A nanobody against a Rieske domain-containing protein

The starting design is a nanobody (VHH) modelled against a Rieske domain-containing protein from Bacteroidota, possibly a single domain of it. Every structure here is a prediction, and every verdict on binding is inferred from those structures, with nothing measured.

Target: MEWIKIFESSSRAEEVLKENHPRLLMVREKRICIVKREGKIYAVQNSCTHSAGSLHLGTINFKGELVCPQHQYQFNLKTGRENSQRSADLECYPIRESDDGVFIGI

Starting nanobody: QVQLAESGGGLVQPGGSLRLSCSASGGISNFFSMGWYRQAPGKQRELVASIYNSPSGSTNYADSVKGRFTISRDNVEKRVYLEMNNLKPEDTAVYYCNAWRDLREYWGQGTQVTVSS

Predicted structure:
């Protein structure tokens, strides 16, 4: 596992990432969906496991689940698990935040 | 306003070498990745190499250039380099510097590399 700095600081990440607004990150040809929610940053694969839809174009529901825009499959941000286990879990990437930066483990 | 500037392109014979250089206004330290893409006439732009902001300075290469091209980062000179060896006619393309910062992608204007007898 390699740690790649994606923001210079937690403060900078706070300025760039809007609460509950999925964003696309490209690292090593991987498409990663990044979401800030309740003071934490989550990173999951961007491709929906049901339809290959782009998860960064989706929404966050009231339970804090990532909702695919195509067929409304709902994924847990912490575990990647699809709500009814109708499709495979999303790959999840660890995030570390510190005064020295925000890092993603690939 | 981020501005990327490439240099080092040109005409070279097959088997020859070139070194491309990319600089960014304000330096390169704030980008989490920098790299090179290329586009030949009538083809889609493709990744050549990337280098990431990590302690190991990890890199990624397209299969077609592995073993011939080397990407490197020089924080003192504030440049990213692409060392291209054993060049082939199929490496002929416009080469673009690419960089990512704060979830935003930036592109240079491109530099022409031509490999021809």

Numbering runs sequentially along each chain and follows no antibody scheme. The nanobody's CDR2 lies along the target's first strand: Ser54, Ser56 and Ser58 hydrogen-bond to target Glu2, Asn53 pairs backbones with target Lys5, and Tyr52 rests on target Ile4, Val27 and Arg28. In CDR1, Asn30 meets target Glu8, and Phe32 covers target Ile6, Leu25 and Val27. From CDR3, Trp100 touches target Met26, Asp102 forms a salt bridge with target Arg12, and Leu103 sits among target Phe7, Val16, Arg23 and Leu25.

Each design below makes swaps in the incumbent, the best nanobody so far, and is compared with it.

1. Q: What does p.Ser56Thr do in CDR2? A: Predicted binding is essentially unchanged, so the starting design stays. Threonine keeps a hydroxyl and, like serine, hydrogen-bonds to target Glu2. There appears to be room for its extra methyl group.

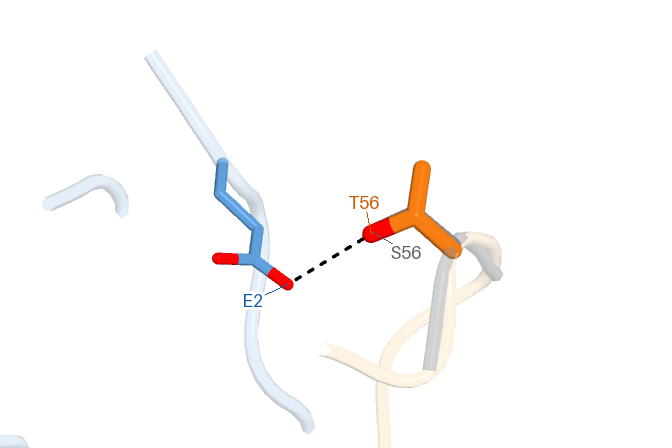
The p.Ser56Thr swap beside target Glu2, with the old side chain gray, the new one orange and target residues blue. Throughout, dashed lines are the polar contacts of just the one model drawn; some don't hold up in repeat predictions, and the text doesn't count them.

2. Q: How does p.Ser58Asn fare in the same loop? A: It is a poorer predicted binder and is dropped. Ser58 hydrogen-bonds to target Glu2 through both backbone and side chain. Asparagine only rests against Glu2 and bonds to target Arg28 instead, which suggests that the new partner does not repay the lost grip on the carboxylate.

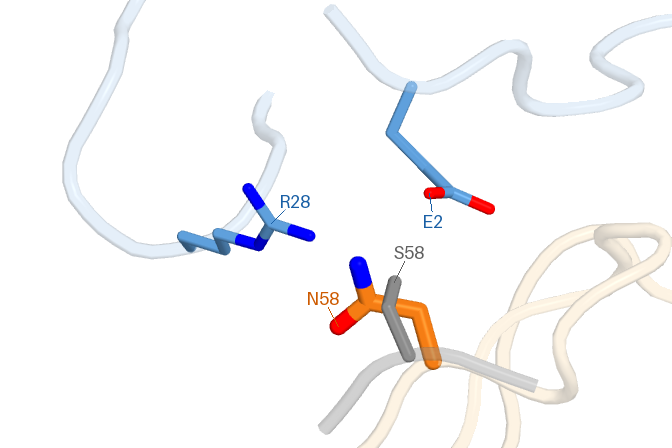
The p.Ser58Asn swap with target Glu2 and Arg28.

3. Q: What follows from p.Phe32Leu/p.Tyr52Leu/p.Asp102Val, one swap in each CDR? A: The calculation strongly disfavors it, and the incumbent stands. No reliable docking emerges. The swaps remove the rings lying on target Ile6 and Ile4, the hydroxyl available to the target Arg28 backbone, and the charge paired with target Arg12. Their separate costs cannot be told apart.

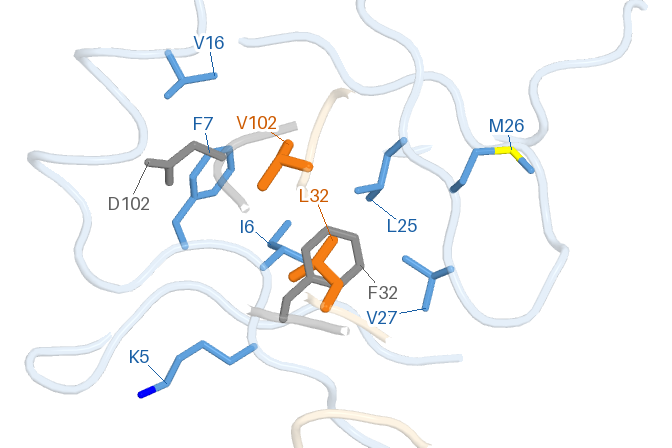
The p.Phe32Leu and p.Asp102Val swaps amid target Lys5, Ile6, Phe7, Val16 and Leu25.

4. Q: What is the effect of p.Leu103Glu in CDR3? A: It is expected to hurt badly and is discarded. Leucine fills a largely hydrophobic patch around target Phe7, Val16 and Leu25, whereas the glutamate design has no dependable placement. Burying a carboxylate there probably costs more than nearby target Arg23 can offset.

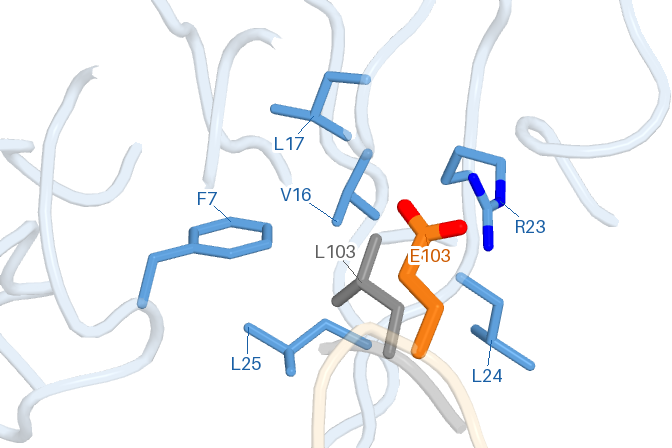
The p.Leu103Glu variant laid onto the earlier pose, near target Phe7, Val16, Arg23 and Leu25.

5. Q: How does p.Ser56Gln/p.Ser58Arg/p.Asp102Glu compare? A: It is predicted to bind far more weakly, so nothing is kept. Long side chains replace the serines bonded to target Glu2, and the acid facing target Arg12 lengthens. The complex becomes uncertain even though the charges look complementary. Poor fit is a plausible cause, but no single swap can be blamed.

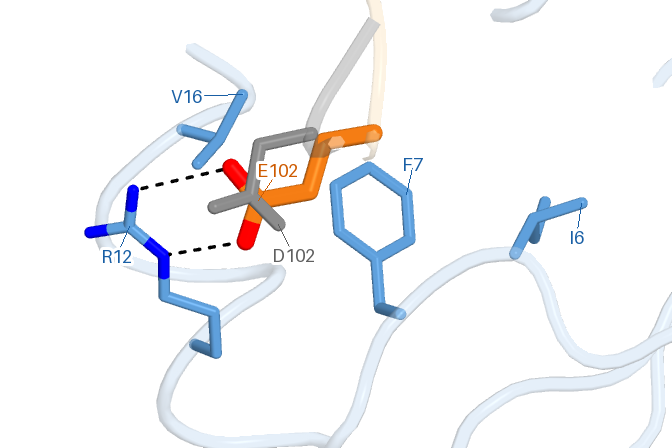
The p.Asp102Glu swap with target Ile6, Phe7, Arg12 and Val16.

6. Q: What does p.Asn53Glu do in CDR2? A: It is a better predicted binder and becomes the incumbent. Glutamate preserves the backbone pairing and packing with target Lys5 and adds a salt bridge to it, a likely source of the gain. Elsewhere, nanobody Phe32 now touches Lys5, and the backbone of nanobody Thr59 bonds to target Arg28.

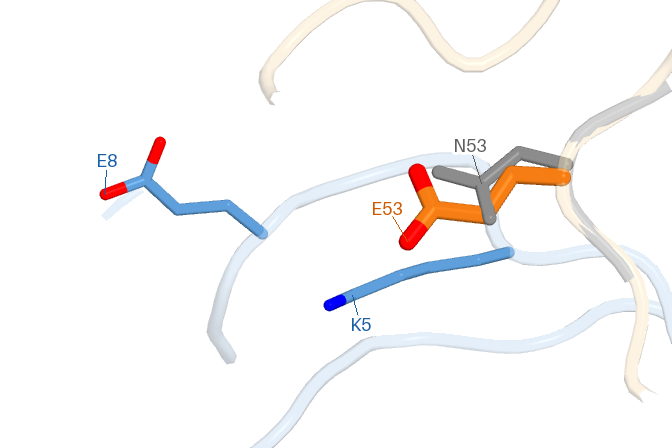
The p.Asn53Glu swap with target Lys5 and Glu8.

7. Q: And p.Ser54Asp, one position along? A: This design is heavily disfavored by the calculation and set aside. Ser54 hydrogen-bonds to target Glu2 and lies against target Ile4. Aspartate would put one negative charge beside another where a hydroxyl donor sat, which may explain why no trustworthy arrangement is found.

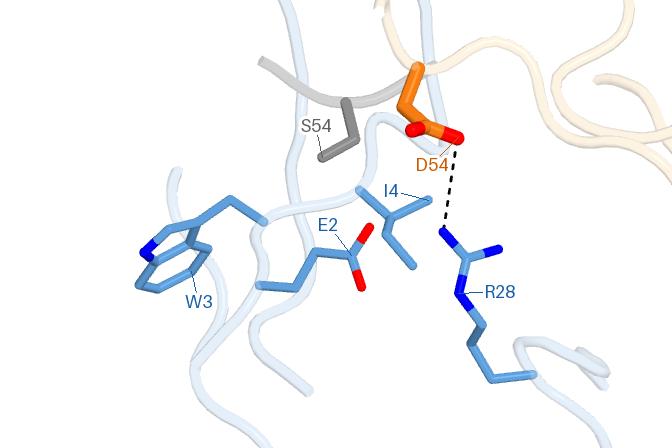
The p.Ser54Asp swap among target Glu2, Trp3, Ile4 and Arg28.

8. Q: How does p.Ser29Asp/p.Asn30Gly/p.Met34Ile fare in CDR1? A: It is predicted to bind more tightly, and all three swaps are carried forward. Asn30 only grazes target Glu8, while Gly30 bonds to it through the backbone. Positions 29 and 34 make no lasting target contact before or after. Nanobody Pro55 gains packing on target Phe103 and Trp100 on target Leu25, though Ser54 loses its bond to target Glu2. The loop may settle differently, but credit belongs to the set.

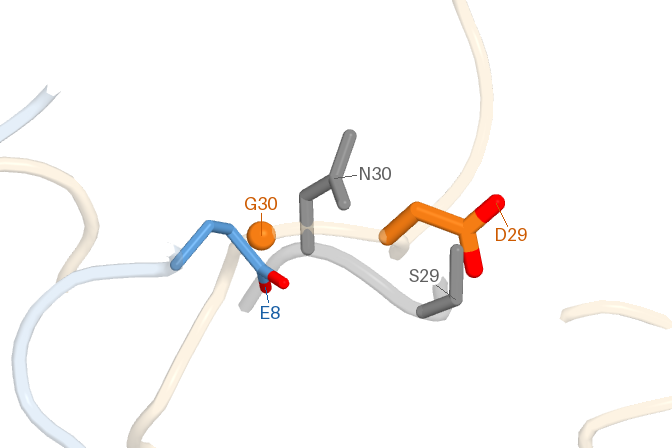
The p.Asn30Gly and p.Ser29Asp swaps with target Glu8.

9. Q: What comes of p.Phe31Tyr/p.Phe32Ala/p.Ser56Thr? A: It is a much poorer predicted binder, leaving design 8 in place. Alanine removes the ring covering target Lys5, Ile6, Leu25 and Val27, while positions 31 and 56 have no persistent target contact in the incumbent. The new complex cannot be modelled with confidence, and this design alone cannot show which swap matters.

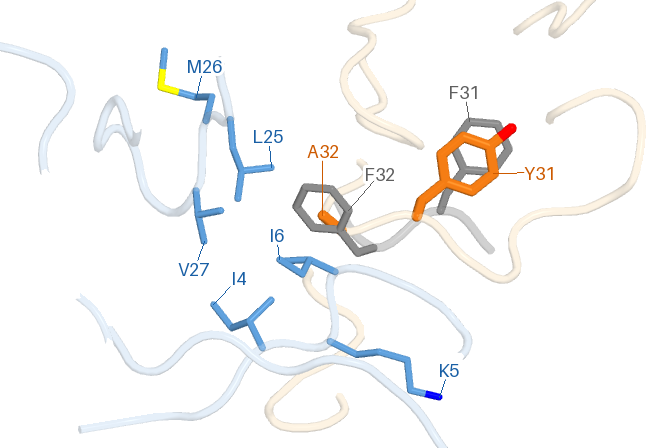
The p.Phe32Ala and p.Phe31Tyr swaps laid onto the earlier pose, near target Lys5, Ile6, Leu25 and Val27.

10. Q: What about p.Asp29Gln/p.Glu53Tyr/p.Leu103Ile? A: The combination is expected to hurt severely and is not adopted. It yields no convincing docking. Position 29 lies off the interface, but tyrosine brings bulk beside target Lys5, and isoleucine changes the branching where Leu103 nestles among target Phe7, Val16, Leu17, Arg23, Leu25 and Ile34. Either could spoil the fit.

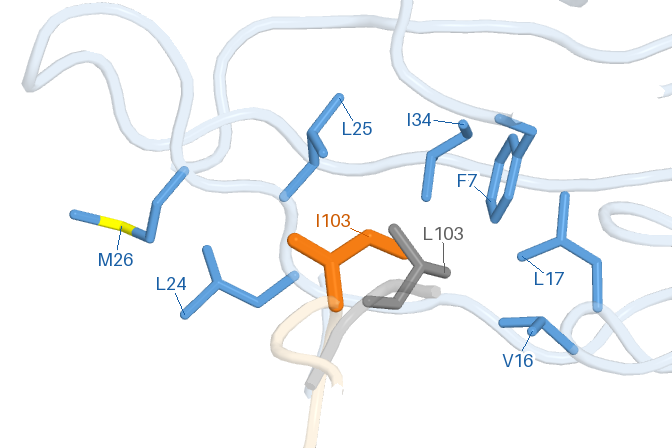
The p.Leu103Ile swap among target Phe7, Val16, Leu17, Leu25 and Ile34.

11. Q: How does p.Phe32Val/p.Tyr52Leu/p.Asp102Val compare? A: Predicted binding is far weaker, and the incumbent holds. As in design 3, the rings on target Ile6 and Ile4 and the charge facing target Arg12 go together, and no reliable placement remains. The recurring swaps at 52 and 102 are suspects, though neither is isolated.

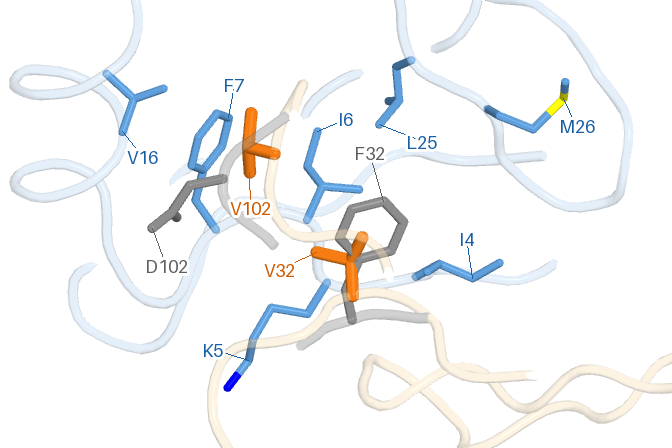
The p.Phe32Val and p.Asp102Val swaps laid onto the earlier pose, near target Ile6, Phe7, Val16 and Leu25.

12. Q: What does p.Gly30Asn/p.Phe32Ile/p.Ile34Phe do in CDR1? A: The calculation disfavors it by a wide margin, and it is dropped. Asn30 merely brushes target Glu8, and Ile32 keeps only target Ile6 from the ring's footprint. CDR3 loosens too, with Trp100 leaving target Leu25 and Leu103 leaving target Val16 and Leu17. Phe34 makes no steady target contact, so any effect from it is probably indirect.

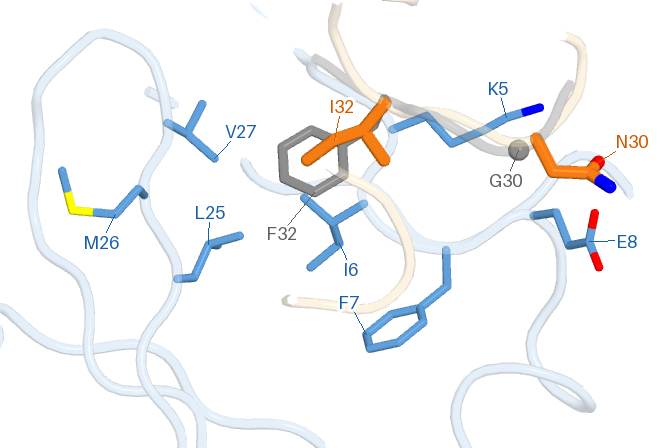
The p.Phe32Ile and p.Gly30Asn swaps with target Lys5, Ile6, Glu8, Leu25 and Val27.

13. Q: What follows from p.Ser54Trp/p.Trp100Met/p.Leu103Trp? A: This is a far poorer predicted binder, so design 8 continues. Large rings replace a serine skimming target Trp3 and Ile4 and the leucine in the target Phe7 patch, while the ring on target Leu25 and Met26 is lost. Crowding or lost packing could account for the unresolved complex.

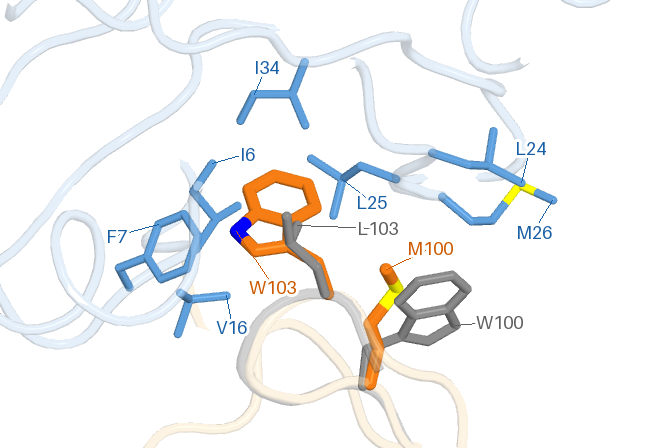
The p.Leu103Trp and p.Trp100Met swaps laid onto the earlier pose, near target Phe7, Val16, Leu25 and Met26.

14. Q: What is the effect of p.Tyr52Phe in CDR2? A: It is expected to hurt greatly and is discarded. Tyr52 lies on target Ile4 and Arg28 and hydrogen-bonds to the Arg28 backbone. Phenylalanine lacks only the hydroxyl, yet gives no credible docking, suggesting that the ring's polar tip matters here.

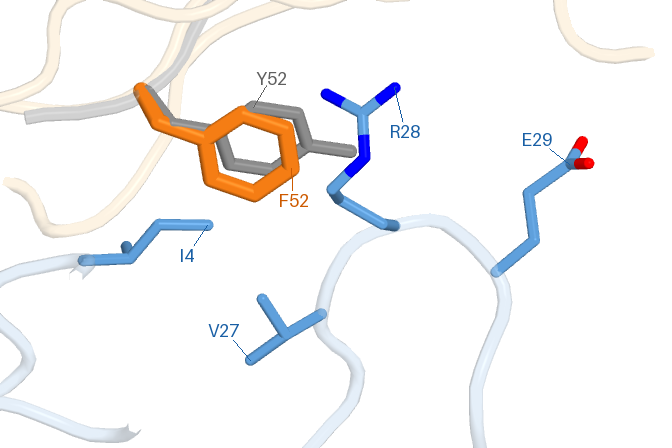
The p.Tyr52Phe variant laid onto the earlier pose, near target Ile4, Val27, Arg28 and Glu29.

15. Q: How does p.Gly30Asn/p.Phe32Ile/p.Gly57Asp fare? A: Predicted binding is about level, and the incumbent stays. Asn30 bonds to target Glu8, Ile32 rests on target Ile6 and Leu25, and Asp57 gives up glycine's faint contact with target Glu2. Nanobody Pro55 leaves target Phe103, and Leu103 leaves target Val16. Design 12 shares the swaps at 30 and 32, so Phe34 is the likelier trouble there, perhaps by crowding the nanobody's core, unless Asp57 compensates here.

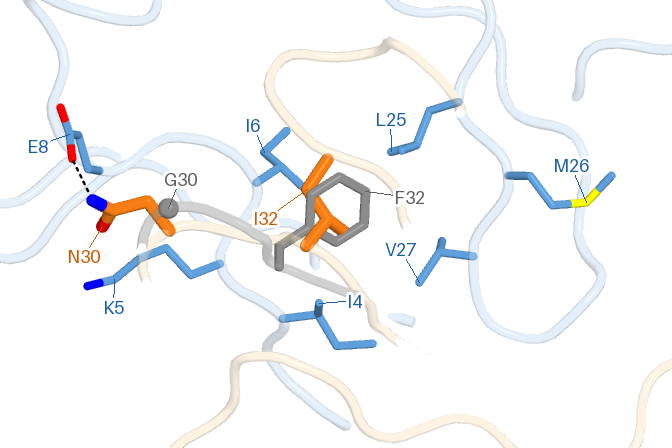
The p.Phe32Ile and p.Gly30Asn swaps with target Ile6, Glu8, Leu25 and Val27.

16. Q: What comes of p.Phe32Ala/p.Glu53Asn/p.Ser56Thr? A: It is favored by the calculation and becomes the incumbent. Ala32 touches only target Ile6, and Thr56 grazes target Glu2. Asn53 keeps the backbone pairing with target Lys5, where Glu53 was no longer forming a salt bridge. Nanobody Ser54 regains its bond to Glu2 and framework Asn60 bonds to target Glu29, while Pro55 leaves target Phe103. Design 9 also has Ala32 and Thr56, so its result probably reflects Tyr31 or the combination with Glu53.

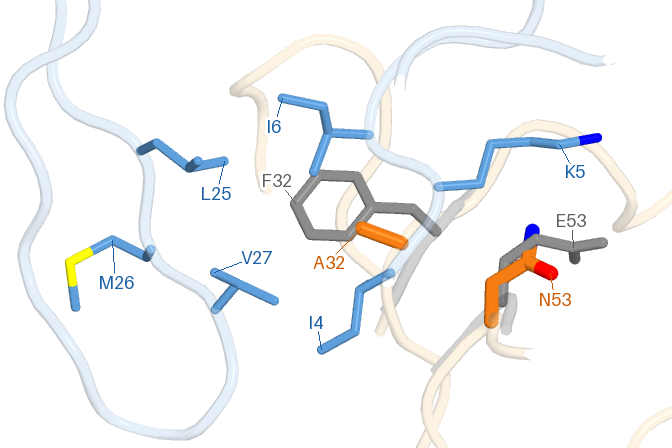
The p.Phe32Ala and p.Glu53Asn swaps with target Ile4, Lys5, Ile6 and Leu25.

17. Q: What does p.Tyr52Asp do in CDR2? A: It is predicted to bind much more weakly and is not kept. Tyrosine packs against target Ile4 and Arg28, whereas aspartate still touches Ile4 and forms a salt bridge with Arg28. Nanobody Thr56 gains a backbone bond to target Glu2, but Ser58 loses its own bond there. A charge pair apparently cannot replace tyrosine's broad, polar-tipped ring.

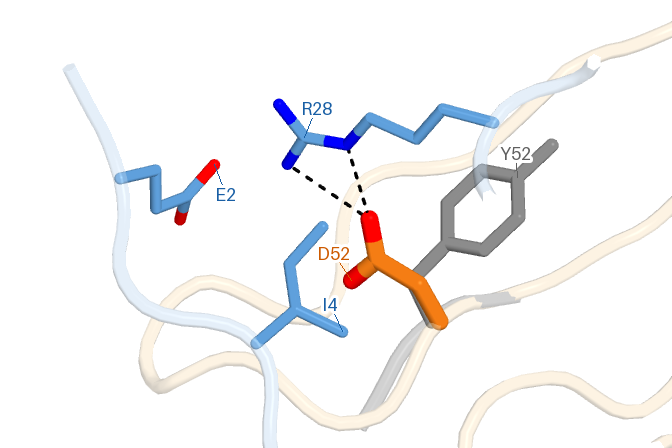
The p.Tyr52Asp swap with target Glu2, Ile4 and Arg28.

The best overall is design 16, a far better predicted binder than the start, with a confidently modelled interface. It carries p.Ser29Asp/p.Asn30Gly/p.Phe32Ala/p.Met34Ile/p.Ser56Thr, and position 53 is asparagine again.

Final nanobody: QVQLAESGGGLVQPGGSLRLSCSASGGIDGFASIGWYRQAPGKQRELVASIYNSPTGSTNYADSVKGRFTISRDNVEKRVYLEMNNLKPEDTAVYYCNAWRDLREYWGQGTQVTVSS

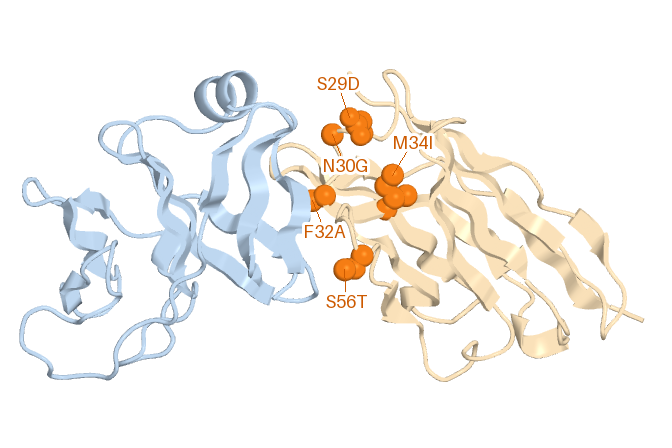
The whole final complex, with the target pale blue, the nanobody pale orange and side chains that differ from the start as orange spheres.

For this target, the predictions favor a CDR2 that follows the first strand closely. Nanobody positions 54 and 58 suit serines that hydrogen-bond to target Glu2, and 56 accepts serine or threonine. Position 53 pairs its backbone with target Lys5 as either asparagine or glutamate. Position 52 wants tyrosine against target Ile4 and Arg28, although its hydrogen bond is absent from the final model, so the hydroxyl's role remains uncertain.

In CDR3, the favored arrangement has Leu103 in the hydrophobic patch around target Phe7, Leu17, Leu25 and Ile34, Trp100 on target Met26, and Asp102 and Arg101 in salt bridges with target Arg12 and Glu8, respectively. Of these, only position 103 is tested alone. CDR1 is more forgiving, and position 32 can be as small as alanine in the right setting.

The predictions argue against an acid at 52, 54 or 103, phenylalanine at 52, longer side chains at 58, and probably a bulky ring at 34.